Interviewer: The target is an HMA domain-containing protein from the Microgenomates group.

Target sequence: MKTGRAEAEGADAEANSMSEPHIQTVRISGITCGACVRLITRKLSQMEEVDAVVSVDLNGLVHAAVNKTCTEEDFEQALTGTLYTVESIQ

Starting nanobody, numbered sequentially along the chain: QVQLVESGGGLVQAGGSLRLSCAASESIDSFIMMGWFRQAPGPEREFVATIIISLDKAYYRNSVKGRFTISRDNAKNTVYLQMNNMKPEDTAVYYCAASRDVPSFRAEGYSYWGQGTQVTVSS

Predicted structure:
């Protein structure tokens, strides 16, 4: 069994504690219409760390289900070439 | 007004299987997320599994991934939790929960809760 003794290998608790799925809420400036919502969804969904974009509202709040916590720079990189910028992460 | 009713709890031996059901009093599609939490003796309810309804996409606590499967039947307004290869650590009261407003995998993001159903896994 290739996974049976991984826990005995001292899988460090601190490394494993970061692996639970969670949602990051990101505020993005420049969202004005449905086309903005679709573009942002597509760009953020391309991130390896983002499993799904759950919602993008017209107030600028984006809820993303992530498998690894992202920084503001990570989200801004995904939006490179657009007019949208990251204001904050909650 | 929204009611969630769990069923299917009980006693099962380690390695066994159990299926929980949660019937909602209205359409599943009215929620953003619907899923399961559990509470062992202790203070907090622990995330188990949820479905993001609009995406039909399931998420699981890592310790149950591969053993538990969440699913839904829109015609019956019901969400299921199939629990396989159960372990004593799975012993808890299982709660159905739903959110309409804010996406979250944390209990605080769910506004609607069932009464709970006891699941006990004997060794």
């Amino acid at each position: 069994m290739k996974t049976g003794r991984a826990e005995a290998e001292g899988a460090d608790a601190e490394a494993n504690s970061m692996s639970e799925p969670h949602i990051q809420t990101v505020r993005i400036s420049g969202i004005t219409c449905g086309a903005c919502v679709r573009l942002i969804t597509r760009k953020l969904s391309q991130m390896e760390e983002v499993d799904a974009v759950v919602s993008v509202d017209l107030n600028g709040l984006v809820h993303a289900a992530v498998n690894k916590t992202c920084t503001e720079e990570d989200f801004e990189q995904a939006l490179t070439g657009t007019l949208y910028t990251v204001e904050s992460i909650q | 007004q929204v009611q969630l009713v769990e069923s299917g709890g009980g006693l099962v031996q380690a390695g066994g299987s159990l299926r929980l059901s949660c019937a909602a009093s209205e359409s599943i599609d009215s929620f953003i997320m619907m899923g399961w939490f559990r509470q062992a003796p202790g203070p907090e309810r622990e995330f188990v599994a949820t479905i993001i309804i609009s995406l039909d996409k399931a998420y699981y606590r890592n310790s149950v991934k591969g053993r538990f499967t969440i699913s839904r039947d829109n015609a019956k307004n019901t969400v299921y939790l199939q629990m396989n290869n159960m372990k004593p650590e799975d012993t808890a009261v299982y709660y159905c929960a739903a959110s309409r407003d804010v996406p979250s995998f944390r209990a605080e993001g769910y506004s609607y809760w069932g009464q709970g159903t006891q699941v006990t896994v004997s060794s």

Designer: All structures and binding effects here are computed predictions, with no experimental measurement behind them.

Interviewer: The first step is Ser104 to Ala in the binder's CDR3, where the serine only grazes the target's Ile23. What happens?

Designer: The substitution is predicted to destabilize the complex. The alanine has no lasting contact and the binder repositions: its Pro103 leaves the target's Val54 and His63, while its Val102 meets those two and Ile23. The serine may help shape the loop. The starting design remains the incumbent, our best so far.

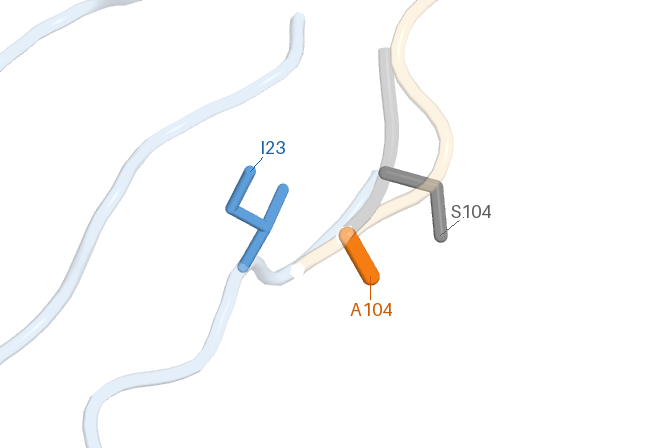
Binder Ser104 to Ala near target Ile23, with the old side chain gray, the new one orange and target residues blue. These views use one predicted model apiece and draw its polar contacts as dashes; some don't hold up in repeat predictions, and the text doesn't count them.

Interviewer: The binder's Phe105, also in CDR3, rests against the target's Pro21, His22 and Ile23. What about Phe105 to Tyr?

Designer: That variant is far less likely to bind, by the model, which cannot place it reliably on the target. Tyrosine adds only a hydroxyl, so I infer that the site lacks either room or a polar partner for it.

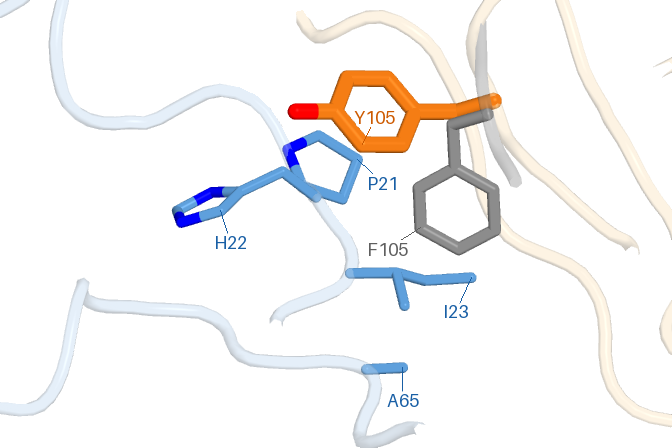
Binder Phe105 to Tyr, overlaid on the earlier pose, with target Pro21, His22, Ile23 and Ala65.

Interviewer: In CDR2, Lys57 forms a salt bridge with the target's Asp51 and lies against its Ala52. How does Lys57 to Arg fare?

Designer: It is predicted to destabilize the complex. Arginine hydrogen-bonds to the backbone of Asp51, but the salt bridge and the Ala52 contact are gone. The charge is unchanged, so its broad, flat tip probably suits this spot less well than lysine's compact one.

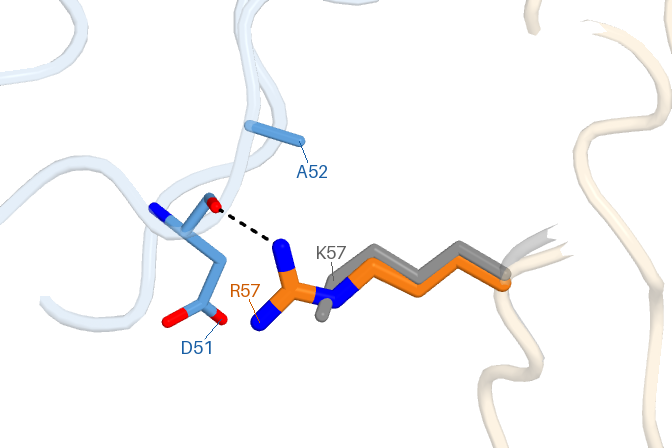
Binder Lys57 to Arg, with target Asp51 and Ala52.

Interviewer: Nearby in CDR2, Tyr59 hydrogen-bonds to the target's Asp51 and presses against both that residue and Ala65. What does Tyr59 to Gly do?

Designer: A large destabilization is predicted, and no dependable binding arrangement emerges. Glycine removes the ring and hydroxyl together and loosens the backbone, so this step cannot tell us which matters most.

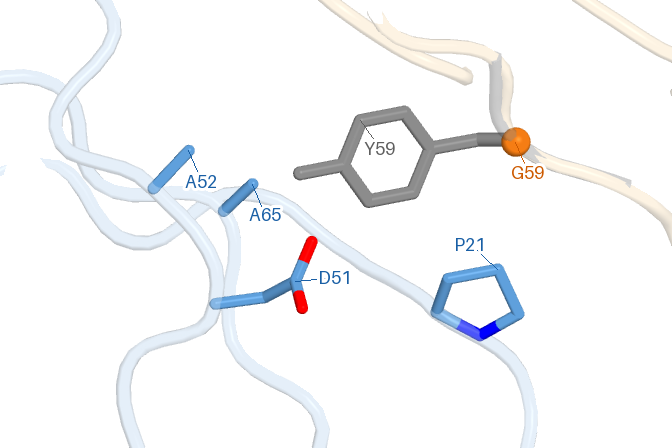
Binder Tyr59 to Gly, overlaid on the earlier pose, with target Pro21, Asp51, Ala52 and Ala65.

Interviewer: Then comes Leu55 to Tyr. This CDR2 leucine just brushes the target strand at Ala52, Val53 and Val54.

Designer: By the model, binding becomes much less likely. The variant's position on the target is uncertain, so there are no new contacts to trust. A light contact need not mean spare room, and the long, rigid tyrosine may crowd the strand.

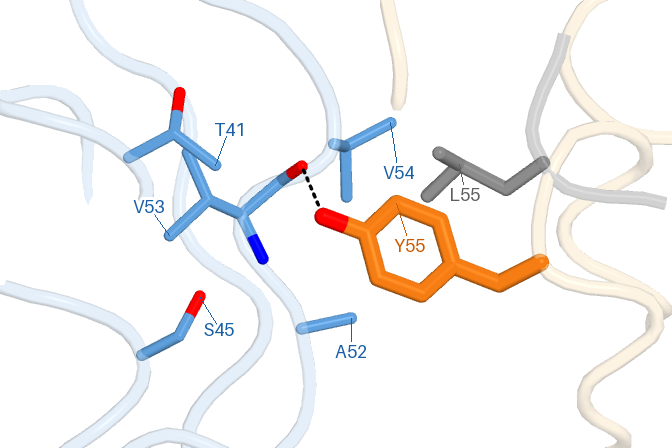
Binder Leu55 to Tyr, with target Thr41, Ser45, Ala52, Val53 and Val54.

Interviewer: The binder's Ile52, in CDR2, sits against the target's Val54. What comes of Ile52 to Leu?

Designer: It is predicted to destabilize the complex severely, leaving no convincing placement. The two residues are equally large and both hydrophobic, but isoleucine branches at the beta carbon, next to the backbone, and leucine branches farther out. That shape may matter for meeting Val54 or supporting CDR2.

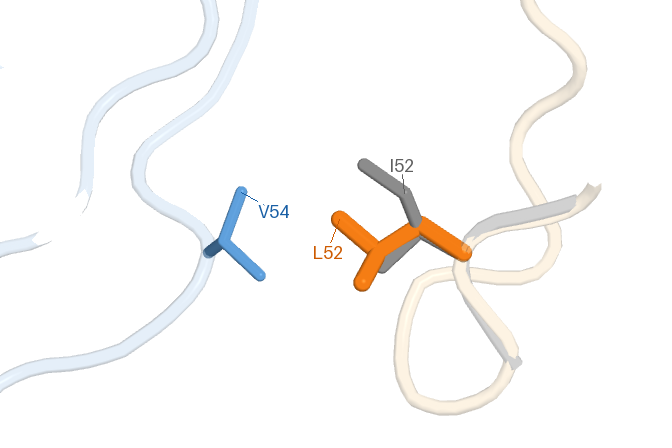
Binder Ile52 to Leu, overlaid on the earlier pose, with target Val54.

Interviewer: Back at the binder ring that covers the target's Pro21, His22 and Ile23, what about Phe105 to Trp?

Designer: This one is far less likely to bind, by the model, and again it finds no reliable seat. Both larger aromatics fare badly, which suggests a site with little tolerance for extra bulk or a polar group.

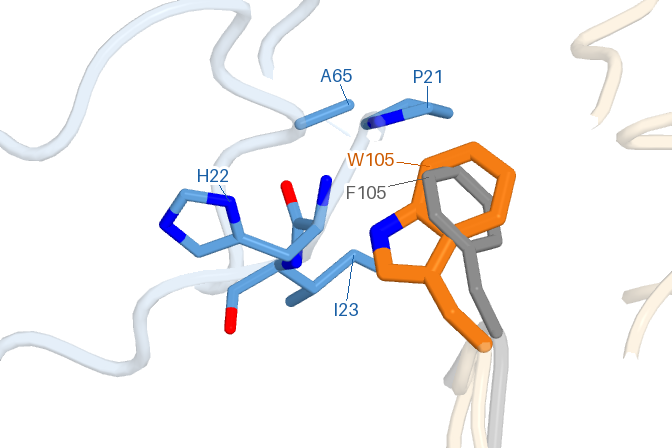
Binder Phe105 to Trp, overlaid on the earlier pose, with target Pro21, His22, Ile23 and Ala65.

Interviewer: Pro103 in CDR3 contacts the target's Val54 and His63. What is the prediction for Pro103 to Arg?

Designer: It is predicted to stabilize the complex, and this variant becomes the incumbent. The arginine only skims the target's Ile23 and Thr25, but the binder resettles: its Val102 gains contact with Ile23 and Val54, and its Leu55 with Val54. Removing proline's backbone constraint may let these neighbors fit better. Val102 also moved in with Ser104 to Ala, however, so that movement alone doesn't explain the gain.

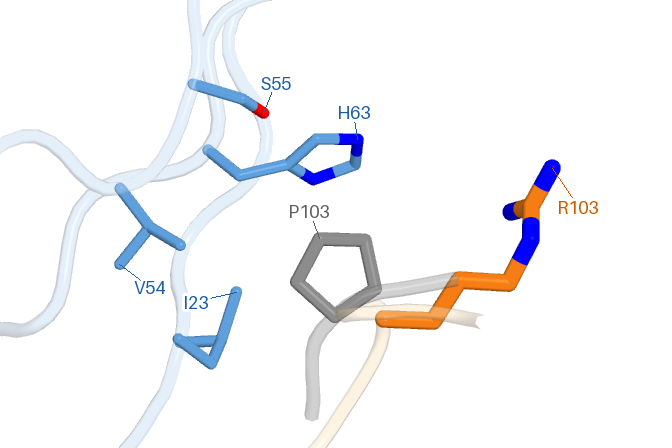
Binder Pro103 to Arg, with target Ile23, Val54, Ser55 and His63.

Interviewer: With Arg103 carried forward, the next step is Asp29 to Ser in CDR1. The aspartate has no consistent contact with the target.

Designer: Predicted stability is essentially unchanged, and the incumbent keeps Asp29. Serine doesn't engage the target either, so the lost negative charge appears to matter little this far from the interface.

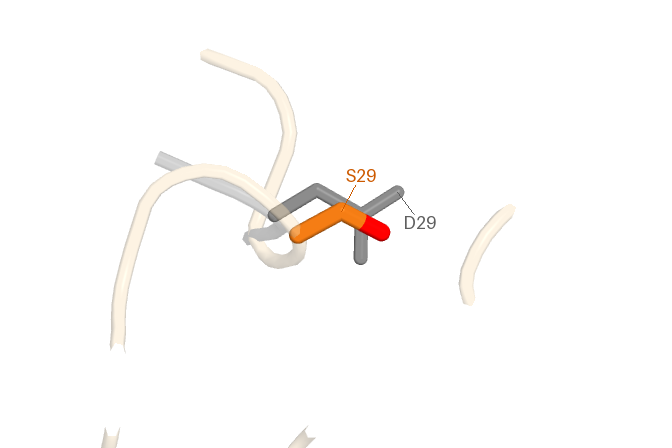
Binder Asp29 to Ser, with no target residue near enough to draw.

Interviewer: The binder's Val102 now nestles against the target's Ile23, Val54 and His63, and its backbone hydrogen-bonds to His63. What does Val102 to Ile give?

Designer: The variant is about as likely to bind, by the model, so valine stays. Isoleucine preserves those contacts and the hydrogen bond. Both side chains are hydrophobic and beta-branched, and the extra carbon seems to fit without adding anything useful.

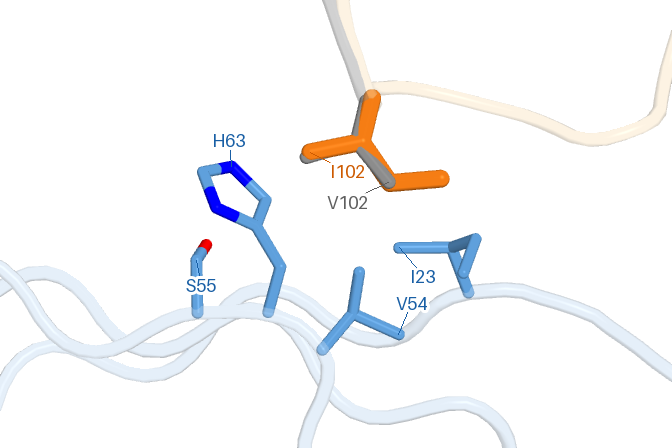
Binder Val102 to Ile, with target Ile23, Val54, Ser55 and His63.

Interviewer: What about Phe105 to Leu, where the binder's ring still meets the target's Pro21, His22 and Ile23?

Designer: The model predicts a less stable complex, though the drop is milder than with tyrosine or tryptophan. Leucine reaches the same residues, but the binder's Val102 loses its backbone hydrogen bond to the target's His63. A smaller hydrophobic group apparently fits, while the flat phenyl ring may fill the site better and steady CDR3.

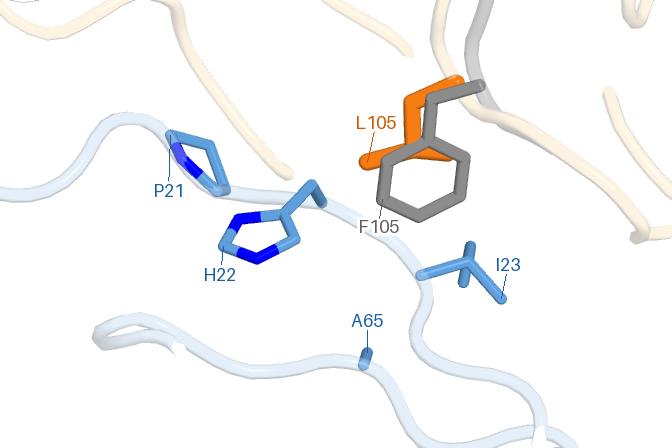
Binder Phe105 to Leu, with target Pro21, His22, Ile23 and Ala65.

Interviewer: Next is Lys57 to Gly. In the incumbent, this lysine still pairs with the target's Asp51 and touches its Ala52.

Designer: Binding is less likely, by the model. Glycine makes no sustained contact, and two other hydrogen bonds disappear: binder Tyr59 to target Asp51, and the backbone of binder Val102 to target His63. The lysine may therefore help position the binder beyond its own contacts.

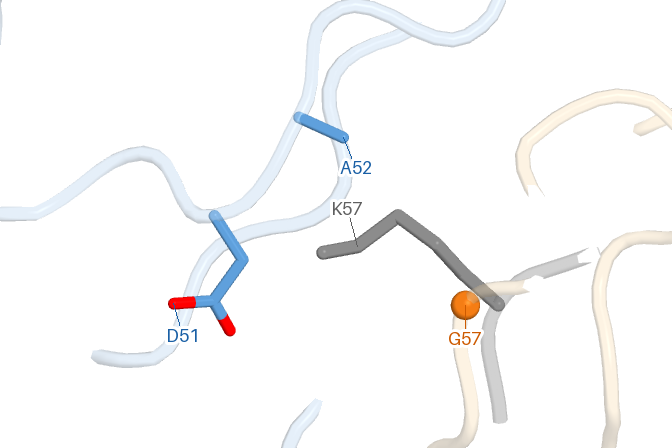
Binder Lys57 to Gly, with target Asp51 and Ala52.

Interviewer: And Val102 to Ser, at the CDR3 position that meets the target's Ile23, Val54 and His63?

Designer: That is predicted to destabilize the complex greatly, with no trustworthy docking. Serine has the same backbone groups available for hydrogen bonding, so the likely problem is its small, polar side chain. This patch seems to need the hydrophobic cover that valine and isoleucine both provide.

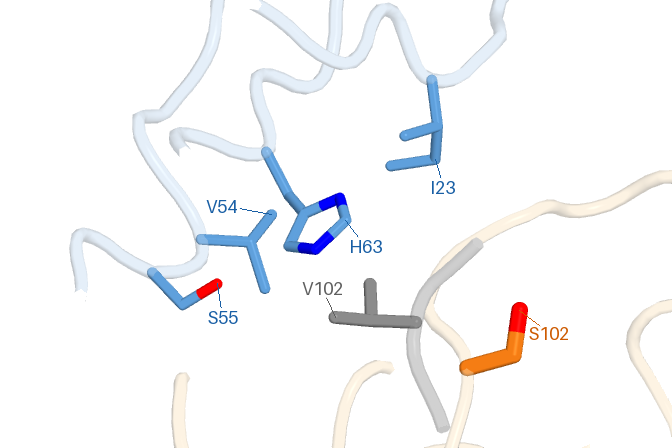
Binder Val102 to Ser, overlaid on the earlier pose, with target Ile23, Val54, Ser55 and His63.

Interviewer: In the incumbent, the binder's Tyr59 lies against the target's Pro21, Asp51 and Ala65, and hydrogen-bonds to Asp51. How does Tyr59 to Thr do?

Designer: By the model, it is much less likely to bind. Threonine retains only Pro21, and the binder slips. Its Lys57 loses the salt bridge, its Leu55 leaves the target's Val54, and its Val102 leaves the target's Ile23. A hydroxyl on a short side chain apparently cannot replace the ring's reach and surface.

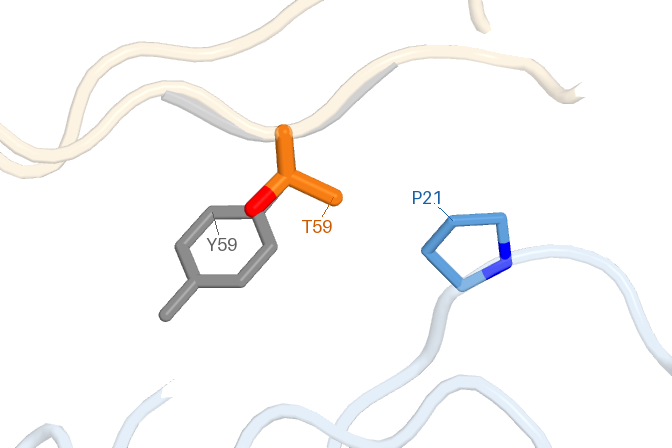
Binder Tyr59 to Thr, with the old binder overlaid on the new pose, beside target Pro21.

Interviewer: What about Lys57 to Ala, again at the binder's contact with the target's Asp51 and Ala52?

Designer: The predicted destabilization is large. Alanine doesn't hold on to the target, the binder moves, and its Tyr59 loses the hydrogen bond to Asp51. Lysine does better than all three replacements, perhaps through its combination of reach, slimness and charge. The contacts don't explain why alanine fares worse than glycine.

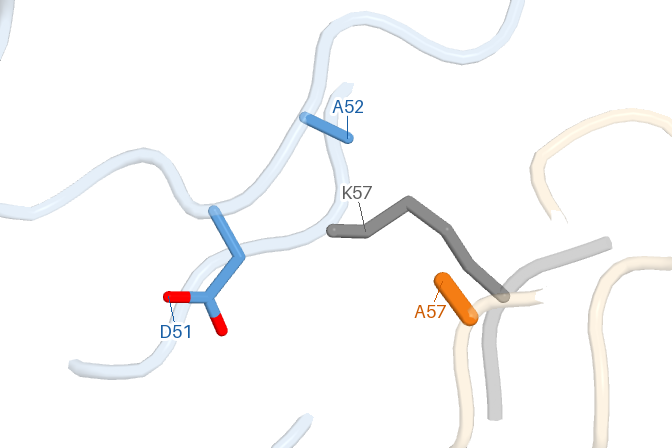
Binder Lys57 to Ala, with target Asp51 and Ala52.

Interviewer: Now Ile52 to Val, at the binder residue that leans on the target's Val54.

Designer: The model predicts about the same stability, and the incumbent keeps isoleucine. The shorter valine makes only faint contact with Val54. Since valine is tolerated and leucine is not, beta branching probably matters more here than the extent of that contact.

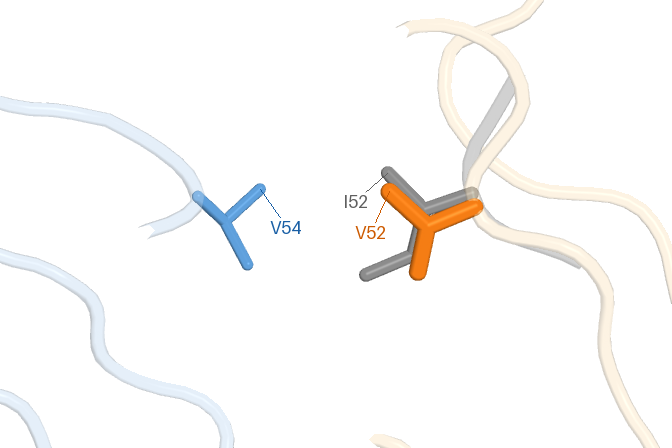
Binder Ile52 to Val, with target Val54.

Interviewer: What happens with Tyr59 to Phe? The binder's tyrosine touches the target's Pro21, Asp51 and Ala65, and has that hydrogen bond to Asp51.

Designer: It is predicted to stabilize the complex, giving a new incumbent. Phenylalanine keeps Pro21 and Ala65 but lets go of Asp51. The binder also loses the Lys57 salt bridge and the contact between its Leu55 and the target's Val54, so the contacts alone don't account for the gain. Taken with glycine and threonine, this suggests that the ring is what counts. It may settle better without a hydroxyl that must shed water and find a partner.

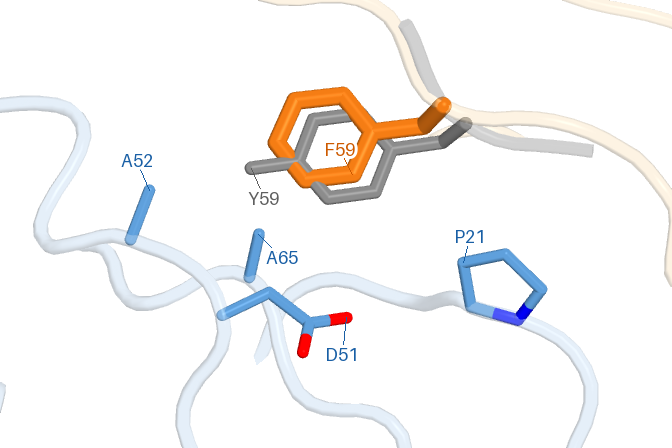
Binder Tyr59 to Phe, with target Pro21, Asp51, Ala52 and Ala65.

Interviewer: With Arg103 and Phe59 both in place, Asp29 to Ser comes up again. This CDR1 aspartate still sits clear of the target.

Designer: It is neither more nor less likely to bind, by the model, to any clear degree. Serine again stays out of the interface, which probably explains the indifference, and the incumbent stands.

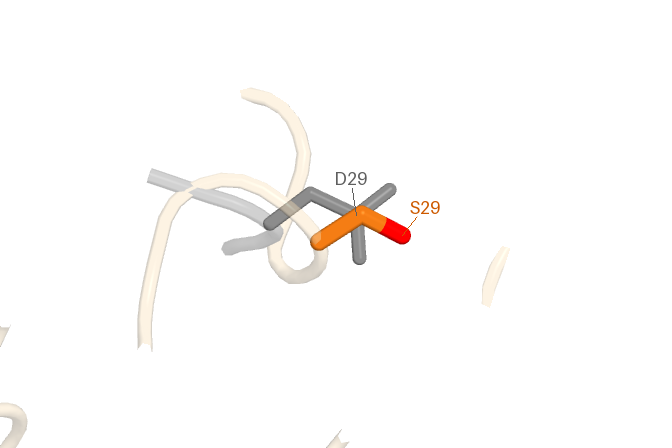
Binder Asp29 to Ser, with no target residue within drawing range.

Interviewer: Which design comes out best overall?

Designer: The one carrying Pro103 to Arg and Tyr59 to Phe. By the model, it is far more likely to bind than the start, although confidence in its interface is only moderate.

Its sequence is: QVQLVESGGGLVQAGGSLRLSCAASESIDSFIMMGWFRQAPGPEREFVATIIISLDKAFYRNSVKGRFTISRDNAKNTVYLQMNNMKPEDTAVYYCAASRDVRSFRAEGYSYWGQGTQVTVSS

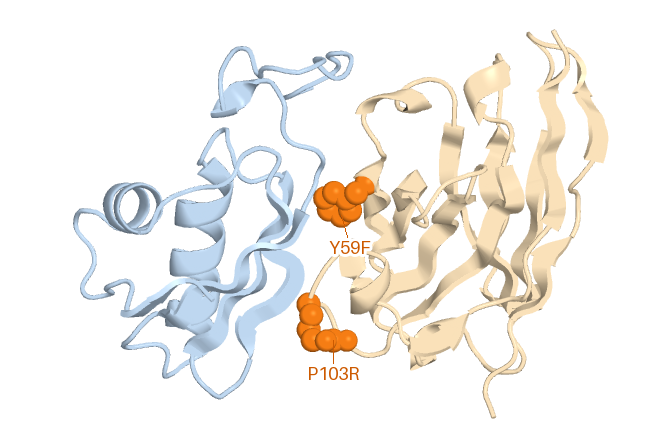
The final complex, with the target pale blue, the binder pale orange and the substituted side chains Phe59 and Arg103 as orange spheres.

Interviewer: So what does this target want from a binder?

Designer: The predictions favor closely fitted hydrophobic side chains over its strands and the adjoining loop. Binder positions 59 and 105 do best with phenylalanine, the first against the target's Pro21 and Ala65, the second against Pro21, His22, Ile23 and Ala65. Positions 52 and 102 suit valine or isoleucine, both meeting the target's Val54, with 102 also reaching His63. The binder's framework Asn62, never varied, adds hydrogen bonds to the target's Ser19 and Glu20.

Around that core, the model prefers arginine to proline at binder position 103, and favors keeping Ser104, Leu55 and Lys57. The lysine was only varied alongside Tyr59, though, and its salt bridge is absent from the final design. The changes to avoid, by these predictions, are a larger or smaller side chain than phenylalanine at 105, loss of the ring at 59, a small polar residue at 102, tyrosine at 55 and leucine at 52.